# Talking Through a Minibinder for a Molybdate-Binding Protein

Our target is the molybdate ABC transporter substrate-binding protein from Pseudomonadota.

Target sequence: MLNRRSFGVGIAAALFAFGTLAGPAMAATARVAVAANFTAAAKEIGTAFQKQSGDTIDFSFGSTGQLYNQISNGAPFDVFLAADTKRPKMALDQGYAVKGTDFTYAIGQIVLYSTDADLVKGKQTLTKADFDKIAIANPKTAPYGTAAVQAMKAMGVYASLKPKVVQGNNIAQTFQFVESGNAALGFVAFSEVAQSEKGSRWVVPSDTYDPIRQNAVILKNGKGNAVAKAFVDFLKGPQAARIIKKYGYATAKGN

Starting design, a 63-residue minibinder: MEWSEYETPDYTMEKAYIGDTLFAYIYRKKNGIYTPLGYKIFPASEAEKMTPEELLEEALKSL

The two are predicted to dock like this:
Amino acid sequence: MLNRRSFGVGIAAALFAFGTLAGPAMAATARVAVAANFTAAAKEIGTAFQKQSGDTIDFSFGSTGQLYNQISNGAPFDVFLAADTKRPKMALDQGYAVKGTDFTYAIGQIVLYSTDADLVKGKQTLTKADFDKIAIANPKTAPYGTAAVQAMKAMGVYASLKPKVVQGNNIAQTFQFVESGNAALGFVAFSEVAQSEKGSRWVVPSDTYDPIRQNAVILKNGKGNAVAKAFVDFLKGPQAARIIKKYGYATAKGN
Amino acid sequence: MEWSEYETPDYTMEKAYIGDTLFAYIYRKKNGIYTPLGYKIFPASEAEKMTPEELLEEALKSL
Repeated sequence: MLNRRSFGVGIAAALFAFGTLAGPAMAATARVAVAANFTAAAKEIGTAFQKQSGDTIDFSFGSTGQLYNQISNGAPFDVFLAADTKRPKMALDQGYAVKGTDFTYAIGQIVLYSTDADLVKGKQTLTKADFDKIAIANPKTAPYGTAAVQAMKAMGVYASLKPKVVQGNNIAQTFQFVESGNAALGFVAFSEVAQSEKGSRWVVPSDTYDPIRQNAVILKNGKGNAVAKAFVDFLKGPQAARIIKKYGYATAKGN
Repeated sequence: MEWSEYETPDYTMEKAYIGDTLFAYIYRKKNGIYTPLGYKIFPASEAEKMTPEELLEEALKSL
């Protein structure tokens, strides 16, 4: 005969269990380092992920090289979305990343872009060079800057244009130099202009530069983070693929 | 064009001139993570009269 003096325990255990189990569900988070070209896509993917999972992503944006330097110095990122394959491989080789977690999430493109609707007409805009400043991202730290220099060299215009170059520390700063009118045109990420009809643009022929293959990797700090794992799974999924395609990336998968 | 940096315990400002315009990019520092807060544009004629600390303070007002 169970003692009814535990009435508070019996009923309170049911109420306590529901009250305690129904207590505030703390939203979990992951810290994700994101190459600047992917800023808009990452924010939209993060919003869709939060709607589905209830979890948040804390993004930090910068050039791939700058983010790698933060990672190598012990910054507590859980996932790294790079703009190349090189820095994710370096993270793996140096023990900053979890082996077997690297994959290609996007293939990027550079465009020649101006806010002037009549300025960019193709390669001839570069050979005429009838402008004072052309913006690129820093080719040492930003893979989109590396691609811009490769493209200009392949087109035979780099030597003549080099004195006119202004450099952003990442592709977002590069875009802002053009958008503010402080460079007449620039090599920007296609993703930065994919949803706009503004100005003039020329999609740079992909055979003039090495493919901008963008790899992600789970970092050592992220190994035990269930939100980081779920975000990476979401990033590989069909909803993320639709967003990535909308921003003008190619994908490794045929979605 | 050349980039310069100004650092405090909580912030980093990256800045560069393009012609007559200063671009100032502000980052918050926490636990080795640099979080971009945005940027501010200053006329060069105004920026040249300001210390880096004054530039940072002015940029933060709008960010």

Everything said here about structure or binding was computed from models; nothing was measured at the bench.

## Strand 2, strand 4 and the N-terminal loop

The first mutant carried two substitutions, I18V and P36Q, and its predicted affinity fell sharply. The starting design therefore remained the template. In it, the binder's Ile18, on strand 2, sat against the target's Val166, Phe177 and Asn182, while Pro36, on strand 4, made only slight contact with Ser60 and Phe61. The model could not place the mutant with confidence, so there were no new contacts to read. Ile to Val is a small trim and Pro36 sat at the margin; the old contacts don't explain so large a drop.

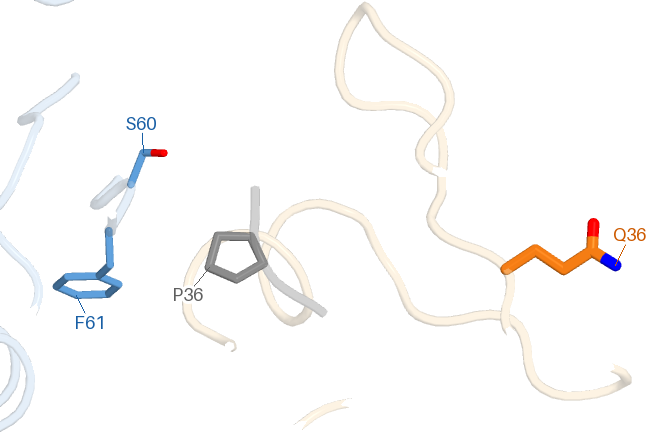
Close-up of P36Q laid onto the earlier design's pose, with the old side chain in gray, the new one in orange and the target's Ser60 and Phe61 in blue. Throughout, dashed lines are the polar contacts of just the one model drawn; the description keeps to bonds found in a majority of the models.

Next came W3F together with I18V. This mutant was predicted to diminish binding, plainly though not drastically, and the template stood. Trp3, in the binder's N-terminal loop, had hydrogen-bonded through its side chain to the backbone of the target's Gln167 and to Asn169, and had also touched Gly168, Gln173 and Phe177. Phe3 kept only Gln167, Gly168 and Asn169, with no hydrogen bond. Val18 held all three of Ile18's contacts. A likely reason is that phenylalanine, lacking tryptophan's polar N–H, could not replace the lost hydrogen bonds, though the pairing leaves some doubt.

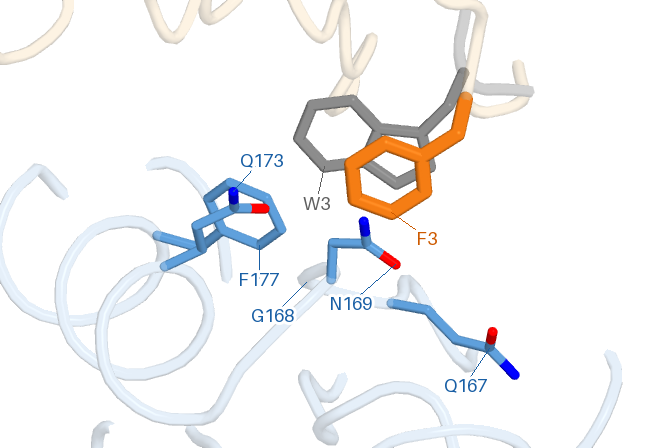
Close-up of W3F, with the target's Gln167, Gly168, Asn169, Gln173 and Phe177.

## Strand 3 and the turn into strand 4

The third mutant combined Y25F with G32E, and the predicted effect was strongly negative. The template did not change. Tyr25, on strand 3, had lain against Gln173, Gln176 and Phe177 and hydrogen-bonded to Gln176. Gly32, in the loop before strand 4, only grazed Gln70 and Ala75. No reliable pose came back. Phenylalanine keeps the ring but loses the hydroxyl, so the bond to Gln176 was probably forfeited; how much the new charge at position 32 added can't be separated.

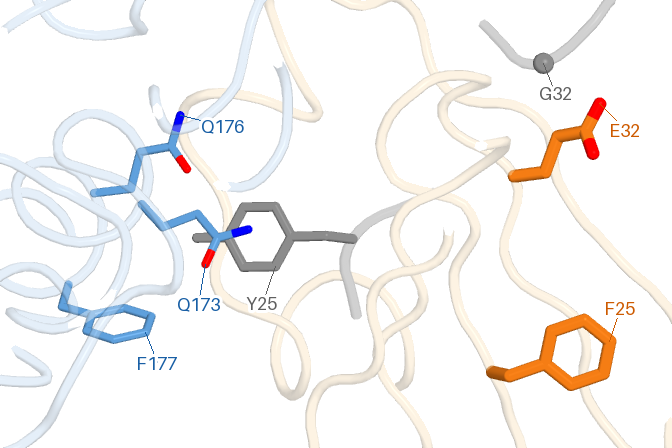
Close-up of Y25F and G32E laid onto the earlier design's pose, with the target's Gln173, Gln176 and Phe177.

I18V returned in the fourth mutant, now beside Y25L. Predicted affinity decreased by a wide margin, and again the template was kept. The model gave no dependable placement for either new side chain. Val18 had kept its neighbors in the W3F mutant, so suspicion leans toward position 25, where leucine offers neither an aromatic ring nor a hydroxyl for Gln176. That is an inference, since the two substitutions arrived together.

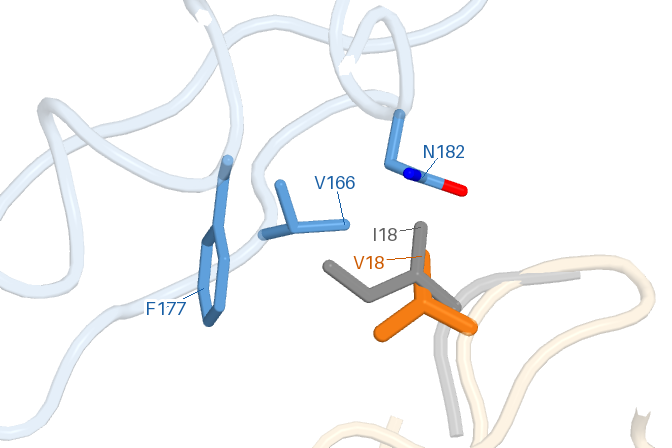
Close-up of I18V laid onto the earlier design's pose, with the target's Val166, Phe177 and Asn182.

Then a single substitution, Y27A, and a large predicted loss of affinity. The template held. Tyr27, also on strand 3, had one listed role: a hydrogen bond to the target's Gln173. Alanine has no polar group in its side chain and so cannot make that bond, which is the probable reason for the drop. The mutant's own pose was too uncertain to show what took its place.

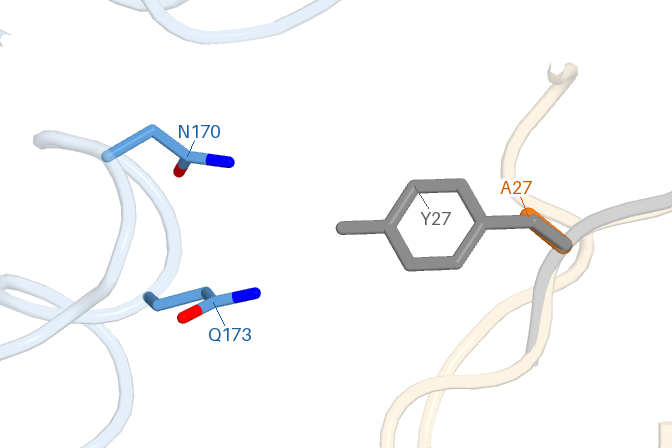
Close-up of Y27A laid onto the earlier design's pose, with the target's Asn170 and Gln173.

G32W and I33E were made together in the next mutant, which was predicted to bind far more weakly. The template was unchanged. Ile33, at the start of strand 4, had rested on the target's Pro76 and Phe77, a greasy little patch. Glutamate would bring a negative charge there, a poor match for two nonpolar side chains. Tryptophan next door also added a great deal of bulk where glycine had none, and with no confident pose the two effects can't be told apart.

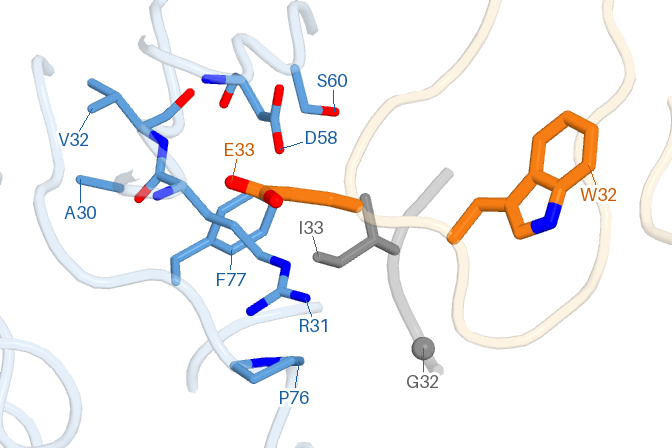
Close-up of G32W and I33E laid onto the earlier design's pose, with the target's Ala30, Arg31, Val32, Asp58, Ser60, Pro76 and Phe77.

## Strand 2 and its neighbors

The next mutant paired Y11F with I18V, and here predicted affinity rose. Both substitutions were carried forward into a new template. Residue 11, on strand 2, had no steady contact with the target before or after. Val18 touched the same three residues as Ile18 had: Val166, Phe177 and Asn182. So valine still suited this mostly nonpolar pocket, but the contacts don't tell us where the gain came from, and neither substitution can claim it alone.

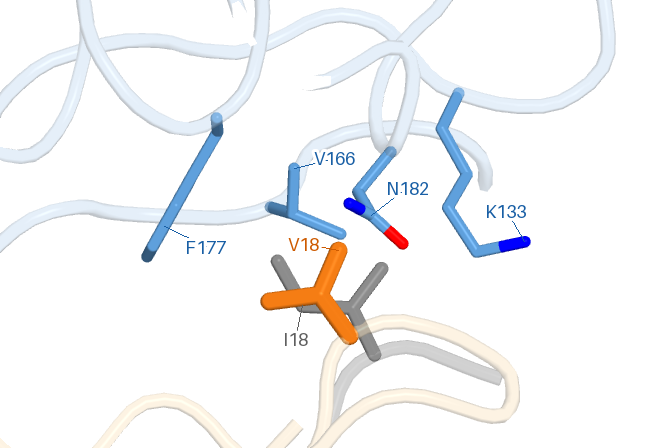
Close-up of I18V, with the target's Lys133, Val166, Phe177 and Asn182.

A16V was tried alone on that template, and the predicted effect was heavily negative. The template stayed put. Ala16, on strand 2, had made no steady contact; Val16 did gain one, with the target's Phe177. Yet Met1 and Trp3 both lost their contacts with that same phenylalanine, while Glu14 picked up a contact with Asn169 and Tyr25 one with Phe177. Perhaps the larger side chain crowded out the N-terminal residues, so that a new contact came at the expense of older ones.

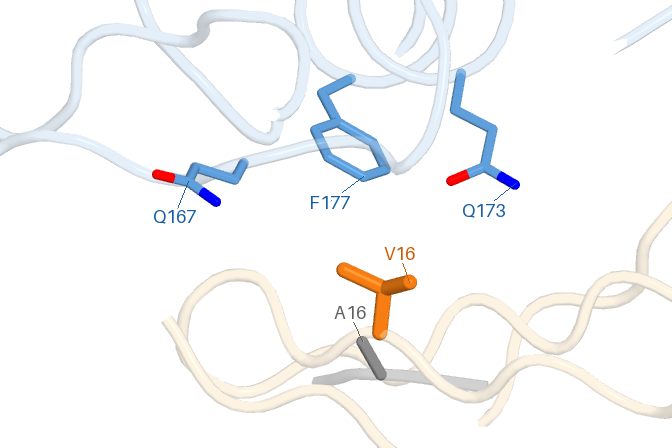
Close-up of A16V, with the target's Gln167, Gln173 and Phe177.

## The turn again, and Glu14

I33W put a much larger nonpolar side chain at the start of strand 4, and predicted affinity dropped steeply. The template was retained. Ile33 had been sitting against Pro76 and Phe77, and tryptophan is at least as suited to greasy company. Size is therefore the likelier problem: the space that held isoleucine may not have admitted a double ring. The model's placement was too unsure to confirm it.

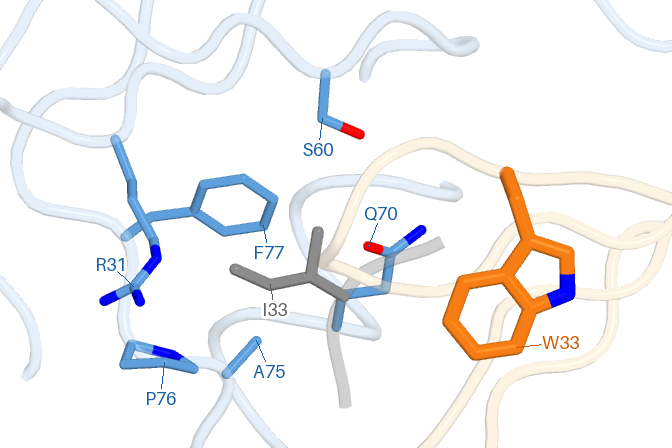
Close-up of I33W laid onto the earlier design's pose, with the target's Arg31, Ser60, Gln70, Ala75, Pro76 and Phe77.

Two substitutions followed, E14A and P36A, and the mutant was predicted to be much the weaker binder. Nothing was carried forward. Glu14, on strand 2, had hydrogen-bonded to three target residues in this template: Gln66, Asn169 and Gln173. Pro36 just brushed Ser60 and Phe61. Alanine at 14 removes every polar atom of the side chain, which would cost all three bonds. That probably mattered, although P36A came along with it and the pose was not trustworthy.

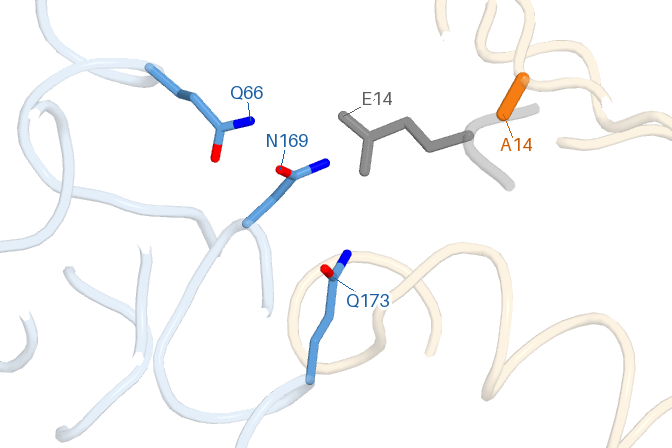
Close-up of E14A laid onto the earlier design's pose, with the target's Gln66, Asn169 and Gln173.

E14T then changed position 14 on its own. Again the predicted effect was strongly negative, and the template survived. Threonine is polar and can hydrogen-bond, but it is shorter than glutamate and carries no charge. It seems that some polarity was not enough to serve Gln66, Asn169 and Gln173, though without a confident pose we can't see which bonds failed.

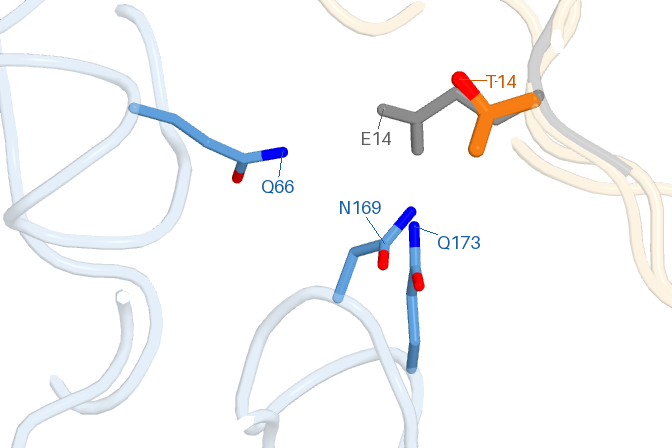
Close-up of E14T laid onto the earlier design's pose, with the target's Gln66, Asn169 and Gln173.

## Contact sites on strands 2 and 4, the turn and the N-terminal loop

V18S and Y39F went in together, and predicted affinity fell a long way. The template was left alone. Val18 had been lying against Val166, Phe177 and Asn182; Tyr39, on strand 4, against Gln176. Serine is smaller and polar, a weaker partner for Val166 and Phe177, which may be part of the story. Y39F removed a hydroxyl near Gln176, and its share is unknown, as no firm pose was returned.

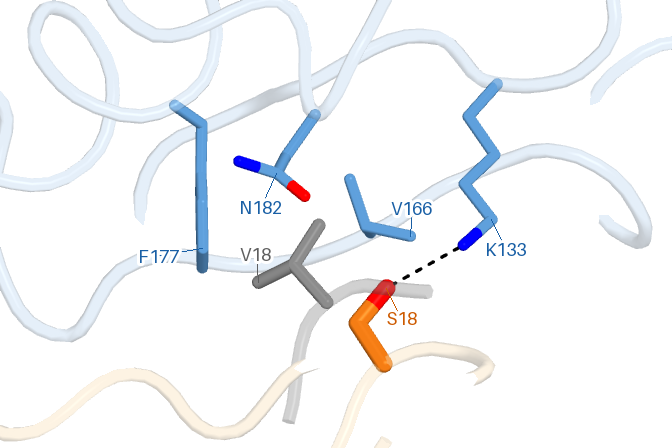
Close-up of V18S, with the target's Lys133, Val166, Phe177 and Asn182.

G32L was a lone substitution in the loop, and it was predicted to diminish binding severely. The template carried on. Gly32 made only faint contact with Gln70 and Ala75, so lost contacts don't explain the result. Glycine, with no side chain, allows a loop shapes that other residues resist; leucine may have disturbed the turn itself. That remains a guess, because the mutant's pose was not reliable.

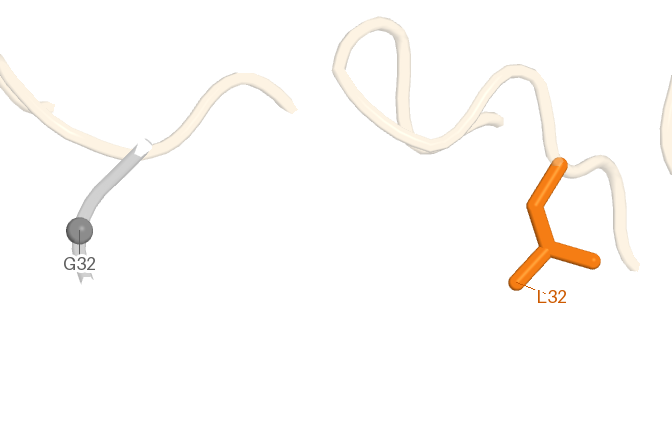
Close-up of G32L laid onto the earlier design's pose, where no target residue is close enough to be drawn.

W3F came back, this time alone, and predicted affinity decreased greatly. The template kept its tryptophan. Trp3's side-chain hydrogen bond to the backbone of Gln167 disappeared, and its contacts with Gly168, Gln173 and Phe177 went too, leaving Phe3 touching only Asn169. Met1 let go of Gln167 and Phe177. Glu14, Ala16 and Tyr25 gained a contact each, without rescuing the prediction. The smaller, nonpolar ring was apparently no substitute for tryptophan here.

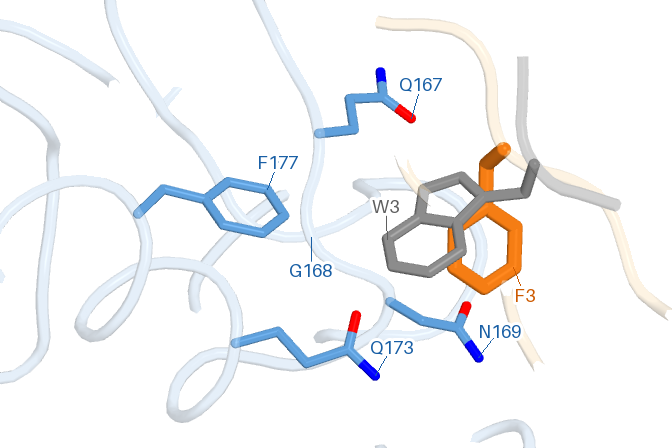
Close-up of W3F, with the target's Gln167, Gly168, Asn169, Gln173 and Phe177.

## Helix 2 and the chain's end

L60A, a single substitution on the binder's second helix, was predicted to boost binding. It was carried forward, giving a new template. Neither Leu60 nor Ala60 had any steady contact with the target, so the interface doesn't explain the gain. Any effect must have been indirect, and the contacts don't say how.

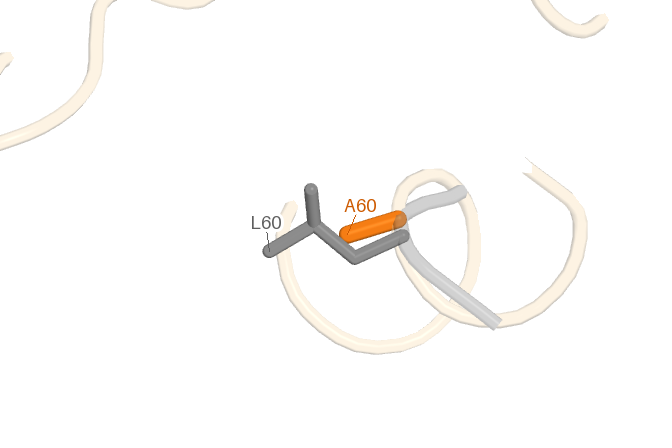
Close-up of L60A, where no target residue is close enough to be drawn.

P36Q reappeared, now alongside L63A, and predicted affinity increased. Both substitutions joined the template. Oddly, contacts were lost: Pro36 had touched Phe61 and Gln36 touched nothing steadily, while the backbone hydrogen bond from the binder's Tyr34 to Ser60 vanished. Residue 63, at the end of the chain, met no target residue either way. The contacts don't account for the improvement, and credit can't be divided. P36Q had also featured in the very first mutant, whose predicted affinity fell, so its effect may depend on its surroundings.

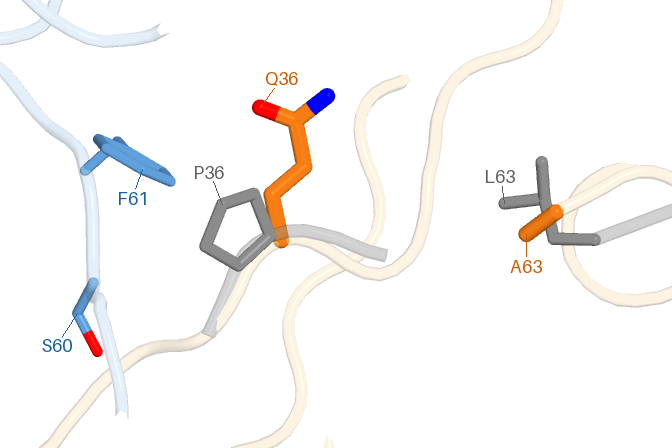
Close-up of P36Q and L63A, with the target's Ser60 and Phe61.

## Strand 3 beside strand 4

F23W and Y39L were combined in the next mutant, and the predicted effect was sharply negative. The template was not replaced. Phe23, on strand 3, had lain against Phe177 and Asn182, and Tyr39 against Gln176. Tryptophan keeps the aromatic character but is larger, and may not have fitted; leucine gives up tyrosine's ring and hydroxyl. The model could not settle on a pose, so the blame stays shared.

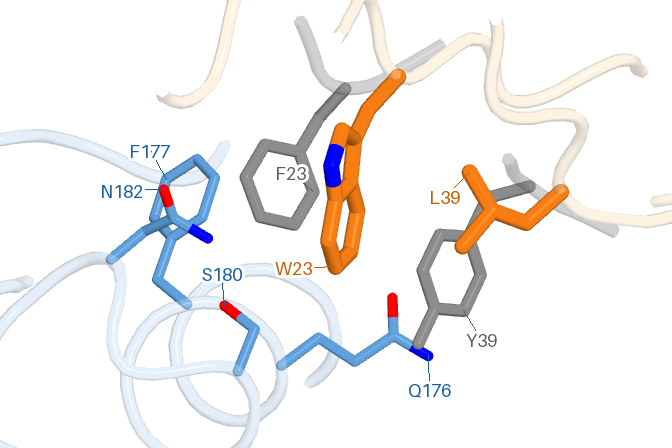
Close-up of F23W and Y39L, with the target's Gln176, Phe177, Ser180 and Asn182.

## The whole interface

That was the last mutant. The overall best was the template holding Y11F, I18V, P36Q, L60A and L63A, with predicted affinity far above that of the starting design.

Final design: MEWSEYETPDFTMEKAYVGDTLFAYIYRKKNGIYTQLGYKIFPASEAEKMTPEELLEEAAKSA

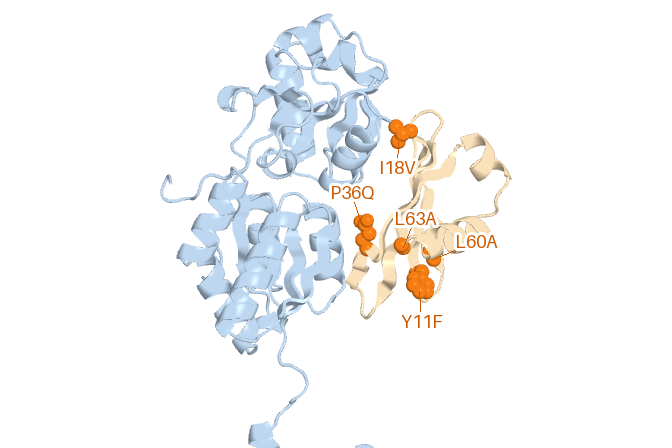
The whole final complex, with the target in pale blue, the binder in pale orange and the side chains that differ from the start as orange spheres.

## What this target wants from a binder

The predictions favor a binder that meets the target's Phe177 region with nonpolar and aromatic side chains, and its glutamines and asparagines with well-placed polar groups.

At position 3 they favor tryptophan, which both fills space and hydrogen-bonds; phenylalanine fell short twice, once alone. Position 14 wants glutamate: threonine alone failed to replace it, and alanine did no better in company. Tyr27 seems to matter for its bond to Gln173. Tyr25 looks similar in its role at Gln176, but both of its replacements came with partners, so that lesson is softer.

Position 18 wants a modest nonpolar side chain. Valine kept isoleucine's contacts; serine's poor showing was shared with Y39F. Ile33 suits Pro76 and Phe77, with tryptophan apparently too large and glutamate, tested beside G32W, probably too polar. Phe23 and Tyr39 are best kept, though neither was tested alone.

What to avoid is added bulk in tight places. Valine at 16 and leucine at 32 were each predicted to be costly by themselves, even though the original residues made little or no contact. Away from the interface there was more freedom: L60A helped in prediction on its own, while Y11F and L63A appeared only in helpful pairs. Position 36 stays open, since glutamine there went both ways.